The target is a nuclear transport factor 2 family protein from Methanocorpusculum.

Target sequence: MPLSTQTKDQILTLLKKVETCARQGSFAGSEKIIAPDAVLFAPGIEQRGREQFSLKPLVFERSEVKGEGVIAWVSGECTSDGKPGRFSAVLRGTGHAWELVLLHIA

Starting minibinder sequence: MSERGREREREREREMEEMARSLKELLLEIVEASGGSELVYEFVEELAKQIEAPAIKKALHGILKILEKKIEEKKRRQ

In silico complex, binder last:
């Protein structure tokens, strides 16, 4: 069953909030958008736990959103610390909202 | 026997195979970059429990087998 446009928009809005946290260098106040046990993978980085996330400034340039049931996944292009790259993300539905559970910066 | 129904069923199967491939490709990139991470294994294991679609579950179990092999290889090198 394909994701609704509303759900895709919710997920894209969530990614914009992740951009803001990364730009500010702080994930304080991110408990509504990032799961407490979320994982981050990037070159030389393997972190578990929202409170341990350390991201360089990040801009999601192009995003393709797909989903099945209460799981959504996104892939696309990004700029990380001013360098072009690709990203992947997995999100989980929590009933009436979504939360990031995995972020991979290639 | 509805021809329209069979066409719809084949289309749904192709779409489900595309979704399974998309998620598998995403996860395989992470598996290769991490080199056999137990965190990735635990994540994929949990994901496989939450997804109901059989084609996607099968793809996730395939990834778990790949991860098991890479994790074991990593342990032998320590």
């Amino acid at each position: 069953m394909p994701l609704s446009t509303q759900t895709k928009d919710q997920i894209l809005t969530l990614l914009k909030k992740v951009e803001t946290c990364a730009r500010q260098g702080s994930f304080a106040g991110s408990e509504k958008i990032i799961a407490p046990d979320a994982v981050l993978f990037a070159p030389g980085i393997e972190q578990r736990g929202r409170e341990q996330f350390s991201l360089k400034p990040l801009v999601f340039e192009r995003s393709e959103v797909k989903g099945e049931g209460v799981i959504a996944w996104v892939s696309g292009e990004c700029t990380s610390d001013g360098k072009p790259g690709r990203f992947s993300a997995v999100l989980r539905g929590t009933g009436h909202a979504w939360e990031l559970v995995l972020l991979h910066i290639a | 026997m509805s021809e329209r129904g069979r066409e719809r069923e084949r289309e749904r199967e192709r779409e489900m195979e595309e979704m399974a491939r998309s998620l598998k490709e995403l996860l395989l990139e992470i598996v290769e970059a991490s080199g056999g991470s137990e965190l990735v294994y635990e994540f994929v294991e949990e994901l496989a429990k939450q997804i109901e679609a059989p084609a996607i579950k099968k793809a996730l179990h395939g990834i778990l087998k790949i991860l098991e092999k890479k994790i074991e290889e990593k342990k032998r090198r320590q």

Every structure and binding effect here is a computational prediction, not an experimental measurement.

We begin with I30Y, in the binder's first helix, where isoleucine rests against the target's F41, L102 and H104. The mutation is predicted to be harmful, so the starting design remains the running best. The variant cannot be placed on the target with confidence, though a plausible reading is that tyrosine is too large or too polar for this mostly greasy patch.

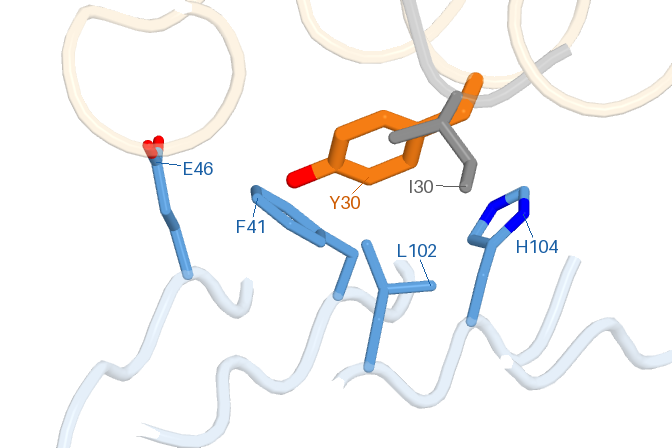
I30Y overlaid on the earlier design's pose, with the old side chain in gray, the new one in orange, and target F41, E46, L102 and H104 in blue. Each close-up shows one of several predicted models, with close polar atoms joined by dashes; the text counts only contacts that most of the models share.

L26W+S37Y introduces two aromatic rings. The binder's L26, in helix 1, touches target W73 and S88, while its loop residue S37 hydrogen-bonds to target E46. Together the mutations are predicted to be harmful, and neither is kept. No reliable pose emerges. Either ring might crowd the interface, and the serine's hydrogen bond may be missed, but the pair cannot separate these causes.

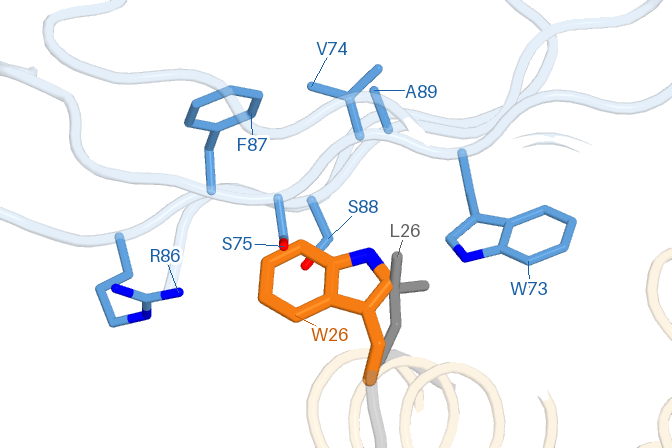
L26W overlaid on the earlier design's pose, near target W73, S75, R86 and S88.

E42Q removes the charge from a helix 2 glutamate that forms a salt bridge with target R48. This is predicted to be harmless but brings no gain, so E42 stays. Glutamine still reaches the arginine, now through a hydrogen bond, which suggests that a neutral polar partner serves about as well as a charged one here.

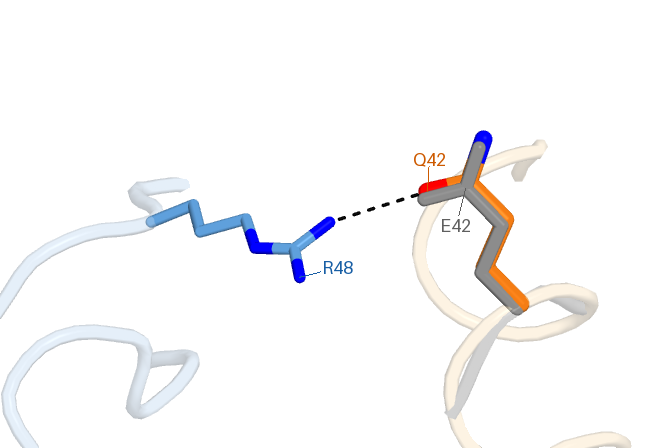
E42Q beside target R48.

M19L+S34V changes two sites in helix 1. The binder's M19 lies against target E68 and W73, whereas S34 has no consistent partner on the target. The pair is predicted to be very helpful and becomes the running best. L19 now touches target K66 and W73, V34 meets target F41 and E46, and the binder's F43 adds a contact with target V39. Valine may extend the hydrophobic cover over the target's F41, and leucine may sit more steadily than flexible methionine, but neither mutation is tested alone.

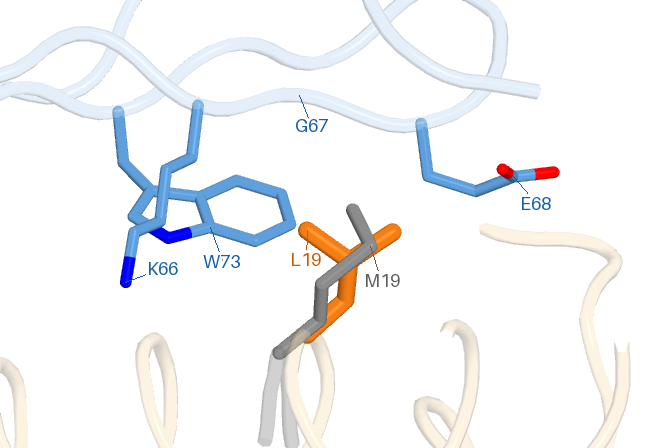
M19L with target K66, G67, E68 and W73.

L26Y replaces the helix 1 leucine that contacts target W73 and S88. The prediction is strongly harmful, and leucine is retained. With no trustworthy pose, the reason is a guess: a rigid ring tipped with a hydroxyl may not fit a space that suits a smaller, nonpolar side chain.

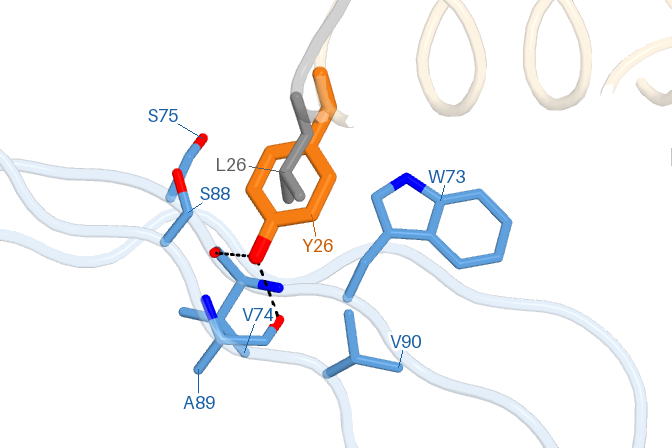
L26Y among target W73, S75, S88 and V90.

Over in helix 3, I56K puts a lysine where isoleucine leans on target E68. It is predicted to be very harmful and is dropped. Opposite charges might be expected to pair, but the model offers no dependable pose in which to see that. The isoleucine may supply nonpolar packing, against the glutamate's carbon stem or within the binder, that lysine cannot replace.

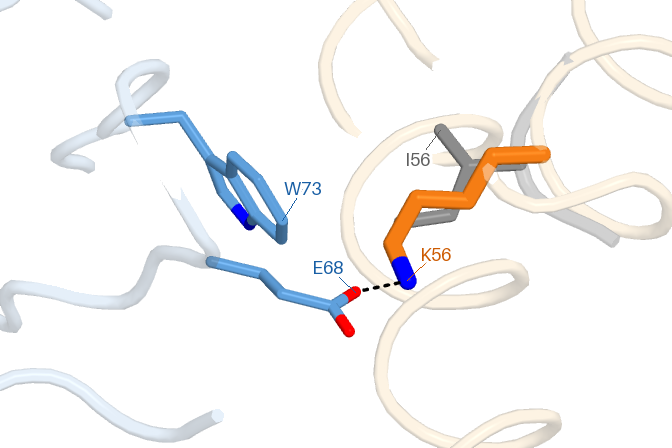
I56K near target E68 and W73.

M16L+E52R combines a helix 1 mutation with a charge reversal in a binder loop. In the running best, M16 touches target E68, and E52 makes no lasting contact with the target. This variant is predicted to be helpful, and both mutations carry forward. L16 keeps the same partner and R52 still has none, so the contacts do not explain the gain. A steadier helix or a more suitable overall charge could contribute.

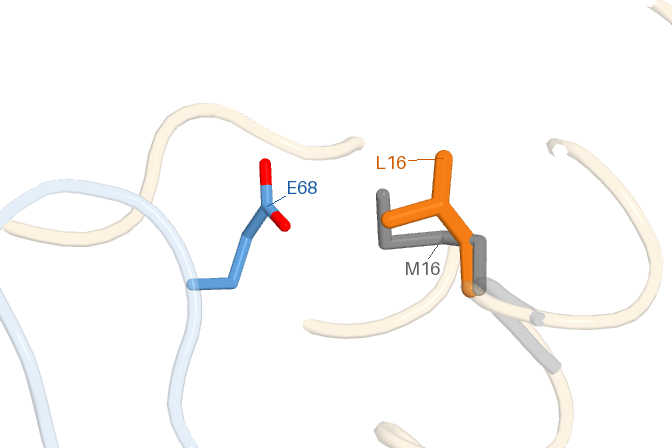
M16L next to target E68.

A33V enlarges a helix 1 alanine that only grazes target H104. Small as it is, the mutation is predicted to be highly harmful, so alanine stays. Valine grazes the same histidine, leaving no clue in the contacts. It does branch right beside the backbone, which could strain the helix or crowd its neighbors at this site.

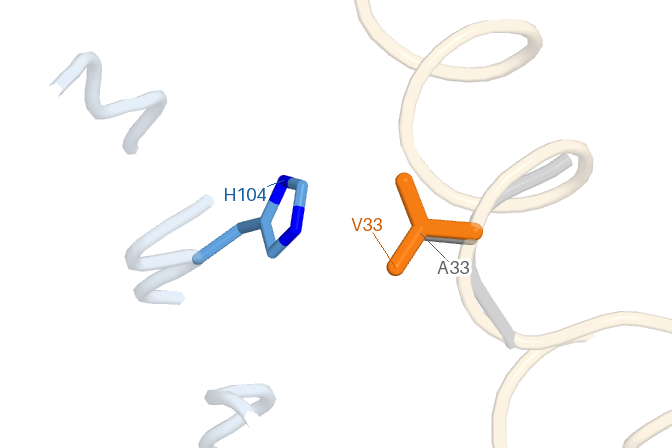
A33V beside target H104.

I56L swaps the helix 3 isoleucine on target E68 for its isomer. The swap is predicted to be harmless, with no advantage, and the running best is unchanged. Leucine reaches target W73 as well as E68. Elsewhere, binder S22 gains a hydrogen bond to target K66, while binder Q50 loses its contact with target I71. Set beside the lysine result, this suggests that position 56 cares more about being nonpolar than about exact shape.

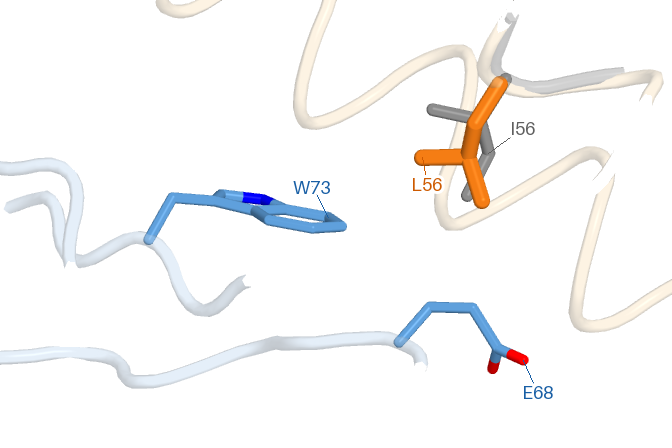
I56L with target E68 and W73.

F43A+Q50E alters helix 2, where F43 nestles among target V39, V90, V101 and L102, and Q50 lies against target I71. The combination is predicted to be very harmful and is set aside. A43 only brushes target V39 and V101, and binder I30 and L39 both lose touch with target F41. E50 forms a salt bridge with target R92, but neither this nor a few other new contacts compensates. The likeliest cost is the gap left by the ring, although two things change at once.

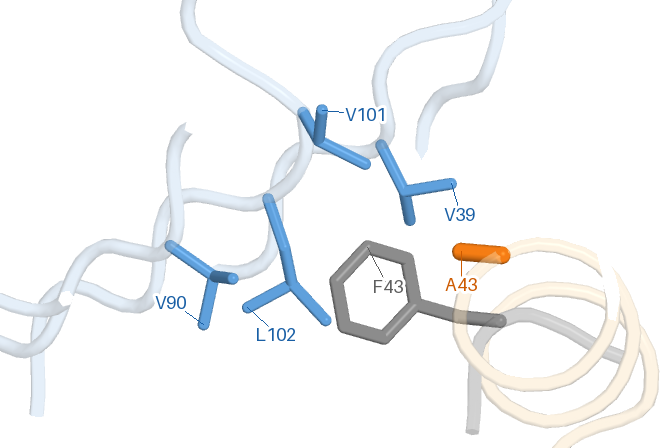
F43A facing target V39, V90, V101 and L102.

F43A+I51L pairs the same trimming of that ring with a mutation in a binder loop, where I51 rests on target I71. Again the predicted effect is strongly harmful, and both original residues stay. This time the complex has no convincing pose. The shared F43A is the natural suspect, though a contribution from I51L cannot be excluded.

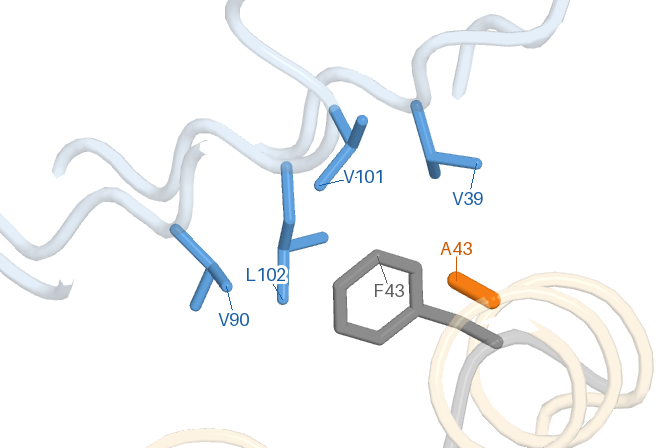
F43A, from F43A+I51L, with target V39, V90, V101 and L102.

Next is S22D+L39I. In helix 1, S22 hydrogen-bonds to target W73, and in helix 2, L39 contacts target V39, F41, E46 and R48. The variant is predicted to be harmful and is not adopted. Yet D22 keeps the hydrogen bond and adds a salt bridge to target K66, I39 keeps the leucine's partners, and only the contact between binder V34 and target E46 disappears. The contacts explain little here. Both new residues are generally less at home in a helix than leucine is, and aspartate is costly to shield from water, so the penalty may lie there.

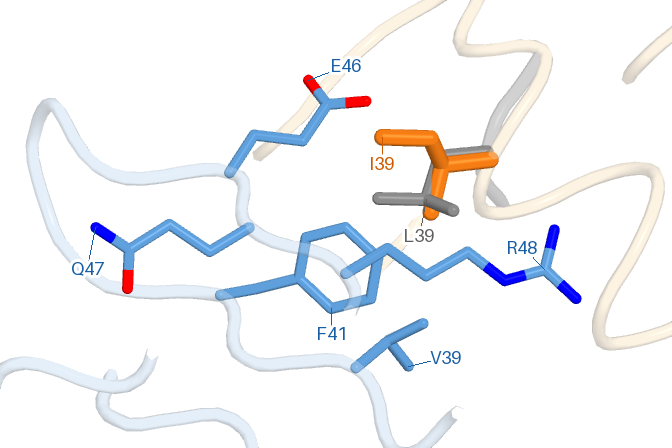
L39I among target V39, F41, E46, Q47 and R48.

L26P+F43V changes the helix 1 leucine on target W73 and S88, together with the helix 2 phenylalanine on target V39, V90, V101 and L102. Predicted to be severely harmful, it leaves the running best in place. P26 hardly reaches the leucine's partners, and V43 retains only target V39 and V101. Other contacts shift too, with binder I30 losing target F41 and binder S37 losing its hydrogen bond to target E46. Proline probably disturbs the helix while valine underfills the ring's space, in unknown proportions.

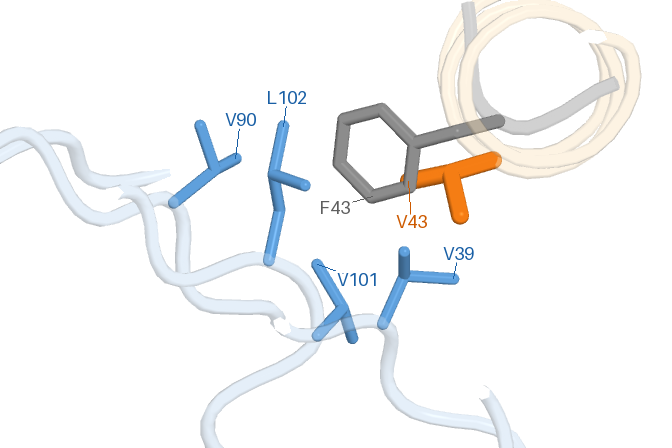
F43V facing target V39, V90, V101 and L102.

L19I+L47R replaces two leucines, one in helix 1 against target K66 and W73, the other in helix 2 against target I71. The result is predicted to be very harmful, so both are retained. The pose is too uncertain to read. Arginine would bring a charge to a nonpolar contact, and isoleucine branches differently from leucine, so either could be responsible.

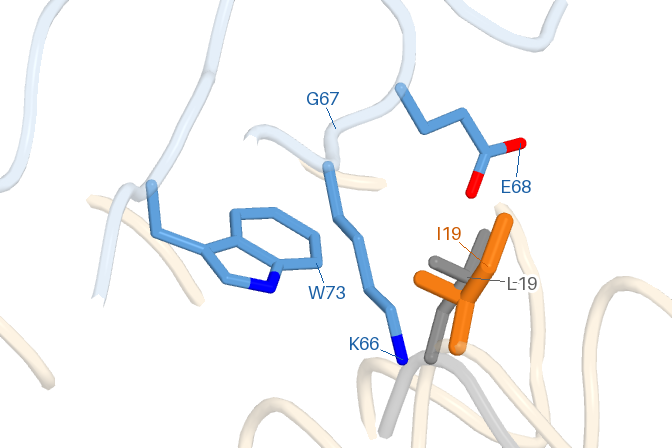
L19I with target K66, G67, E68 and W73.

In L23T+A53L, the binder's helix 1 residue L23 starts out against target W73, and its loop residue A53 just skims target E68. This pair is also predicted to be highly harmful and is discarded. There is no reliable pose to inspect. Threonine may cover the tryptophan poorly, or the loop may lack room for leucine.

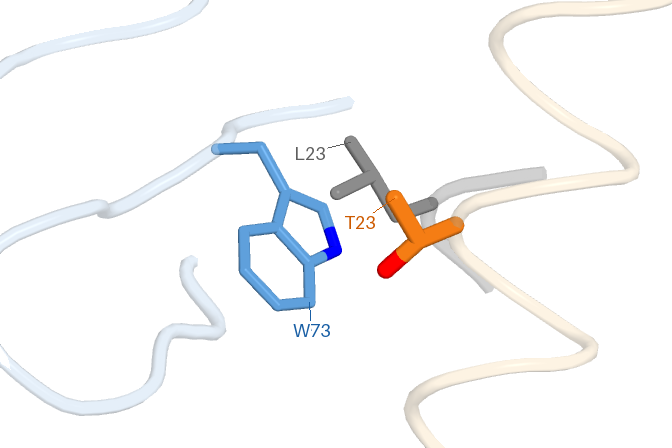
L23T overlaid on the earlier design's pose, beside target W73.

L23Y+A53K revisits those sites, offering an aromatic ring in place of the leucine on target W73 and a positive charge in place of the alanine near target E68. The prediction is again strongly harmful, and L23 and A53 remain. Here too the binder cannot be confidently positioned. Both variants fit a preference for leucine at 23, but they equally fit a need for something small at 53.

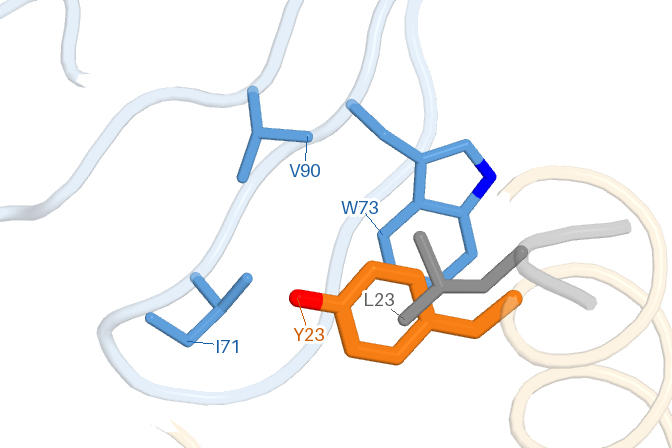
L23Y near target I71, W73 and V90.

V40L lengthens a helix 2 side chain that touches target F41. The mutation is predicted to be helpful and joins the running best. Leucine contacts the same phenylalanine, while binder V34 loses its contact with target E46, so the gain does not come from new partners. Leucine may fit more snugly against the ring, and it generally favors a helix more than valine does.

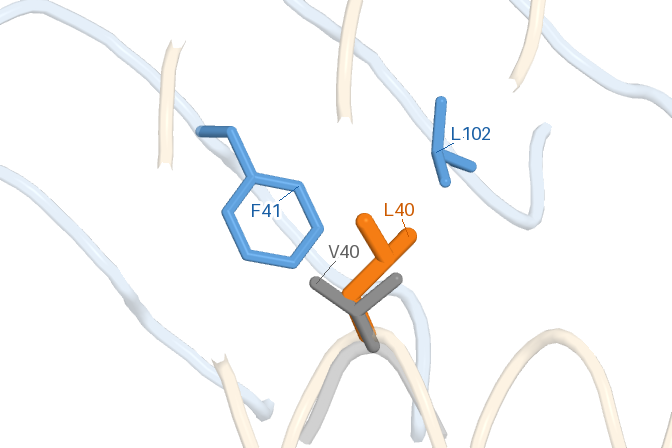
V40L with target F41 and L102.

Q50E on its own adds a charge to a helix 2 glutamine that, in the current running best, hydrogen-bonds to target R92. It is predicted to be harmless without being an improvement, so Q50 stays. The hydrogen bond becomes a salt bridge, and as at binder position 42, the two seem roughly interchangeable. This also points to F43A as the main cost in F43A+Q50E, although that variant had a slightly different background.

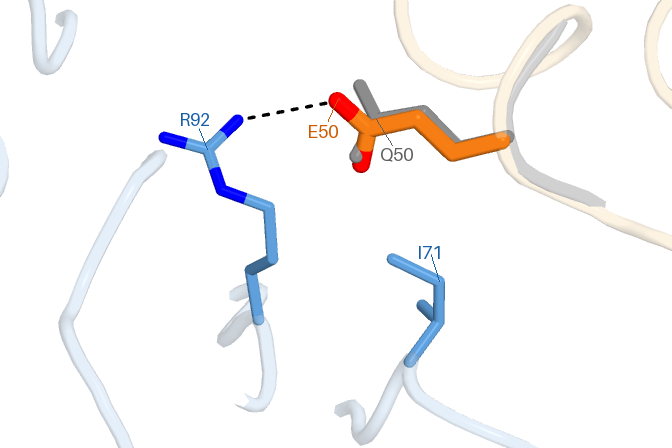
Q50E near target I71 and R92.

The best design overall carries M16L+M19L+S34V+V40L+E52R, a set predicted to be very helpful compared with the start.

Final sequence: MSERGRERERERERELEELARSLKELLLEIVEAVGGSELLYEFVEELAKQIRAPAIKKALHGILKILEKKIEEKKRRQ

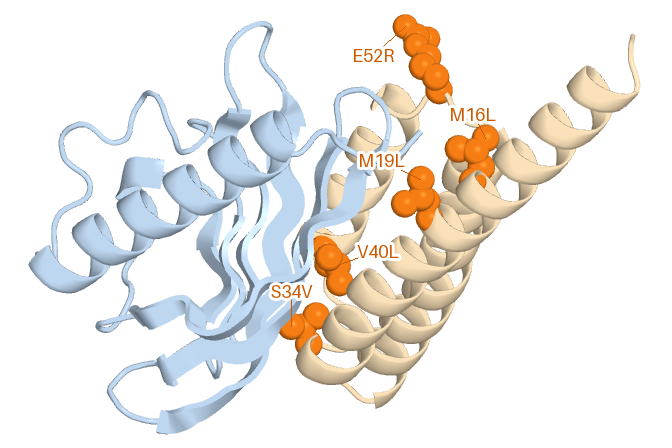
The final complex, with the target in pale blue, the binder in pale orange, and side chains that differ from the start as orange spheres.

The predictions favor a binder that covers the nonpolar side chains on this target's strands with closely fitted hydrophobic residues. Binder F43 sits on target V39, V90, V101 and L102, and every variant that shrinks it fares much worse, though each carries a second mutation. Binder I30, V34, L39 and L40 surround target F41, with leucine preferred over valine at 40. Binder L19, L23 and L26 cover target W73, to which binder S22 adds a hydrogen bond. Aliphatic side chains also meet target I71, from binder positions 47 and 51, and target E68, from 16 and 56. Isoleucine and leucine serve about equally at 56.

The polar contacts with target R48 and R92 look more forgiving, since binder positions 42 and 50 each accept glutamate or glutamine. The predictions disfavor tyrosine at binder positions 26 and 30, valine in place of alanine at 33, and lysine at 56. Paired mutations add less certain warnings against tryptophan or proline at 26, charge at 22 or 47, and replacing L23 and A53. Overall, they favor modest adjustments to nonpolar fit over extra bulk or extra salt bridges.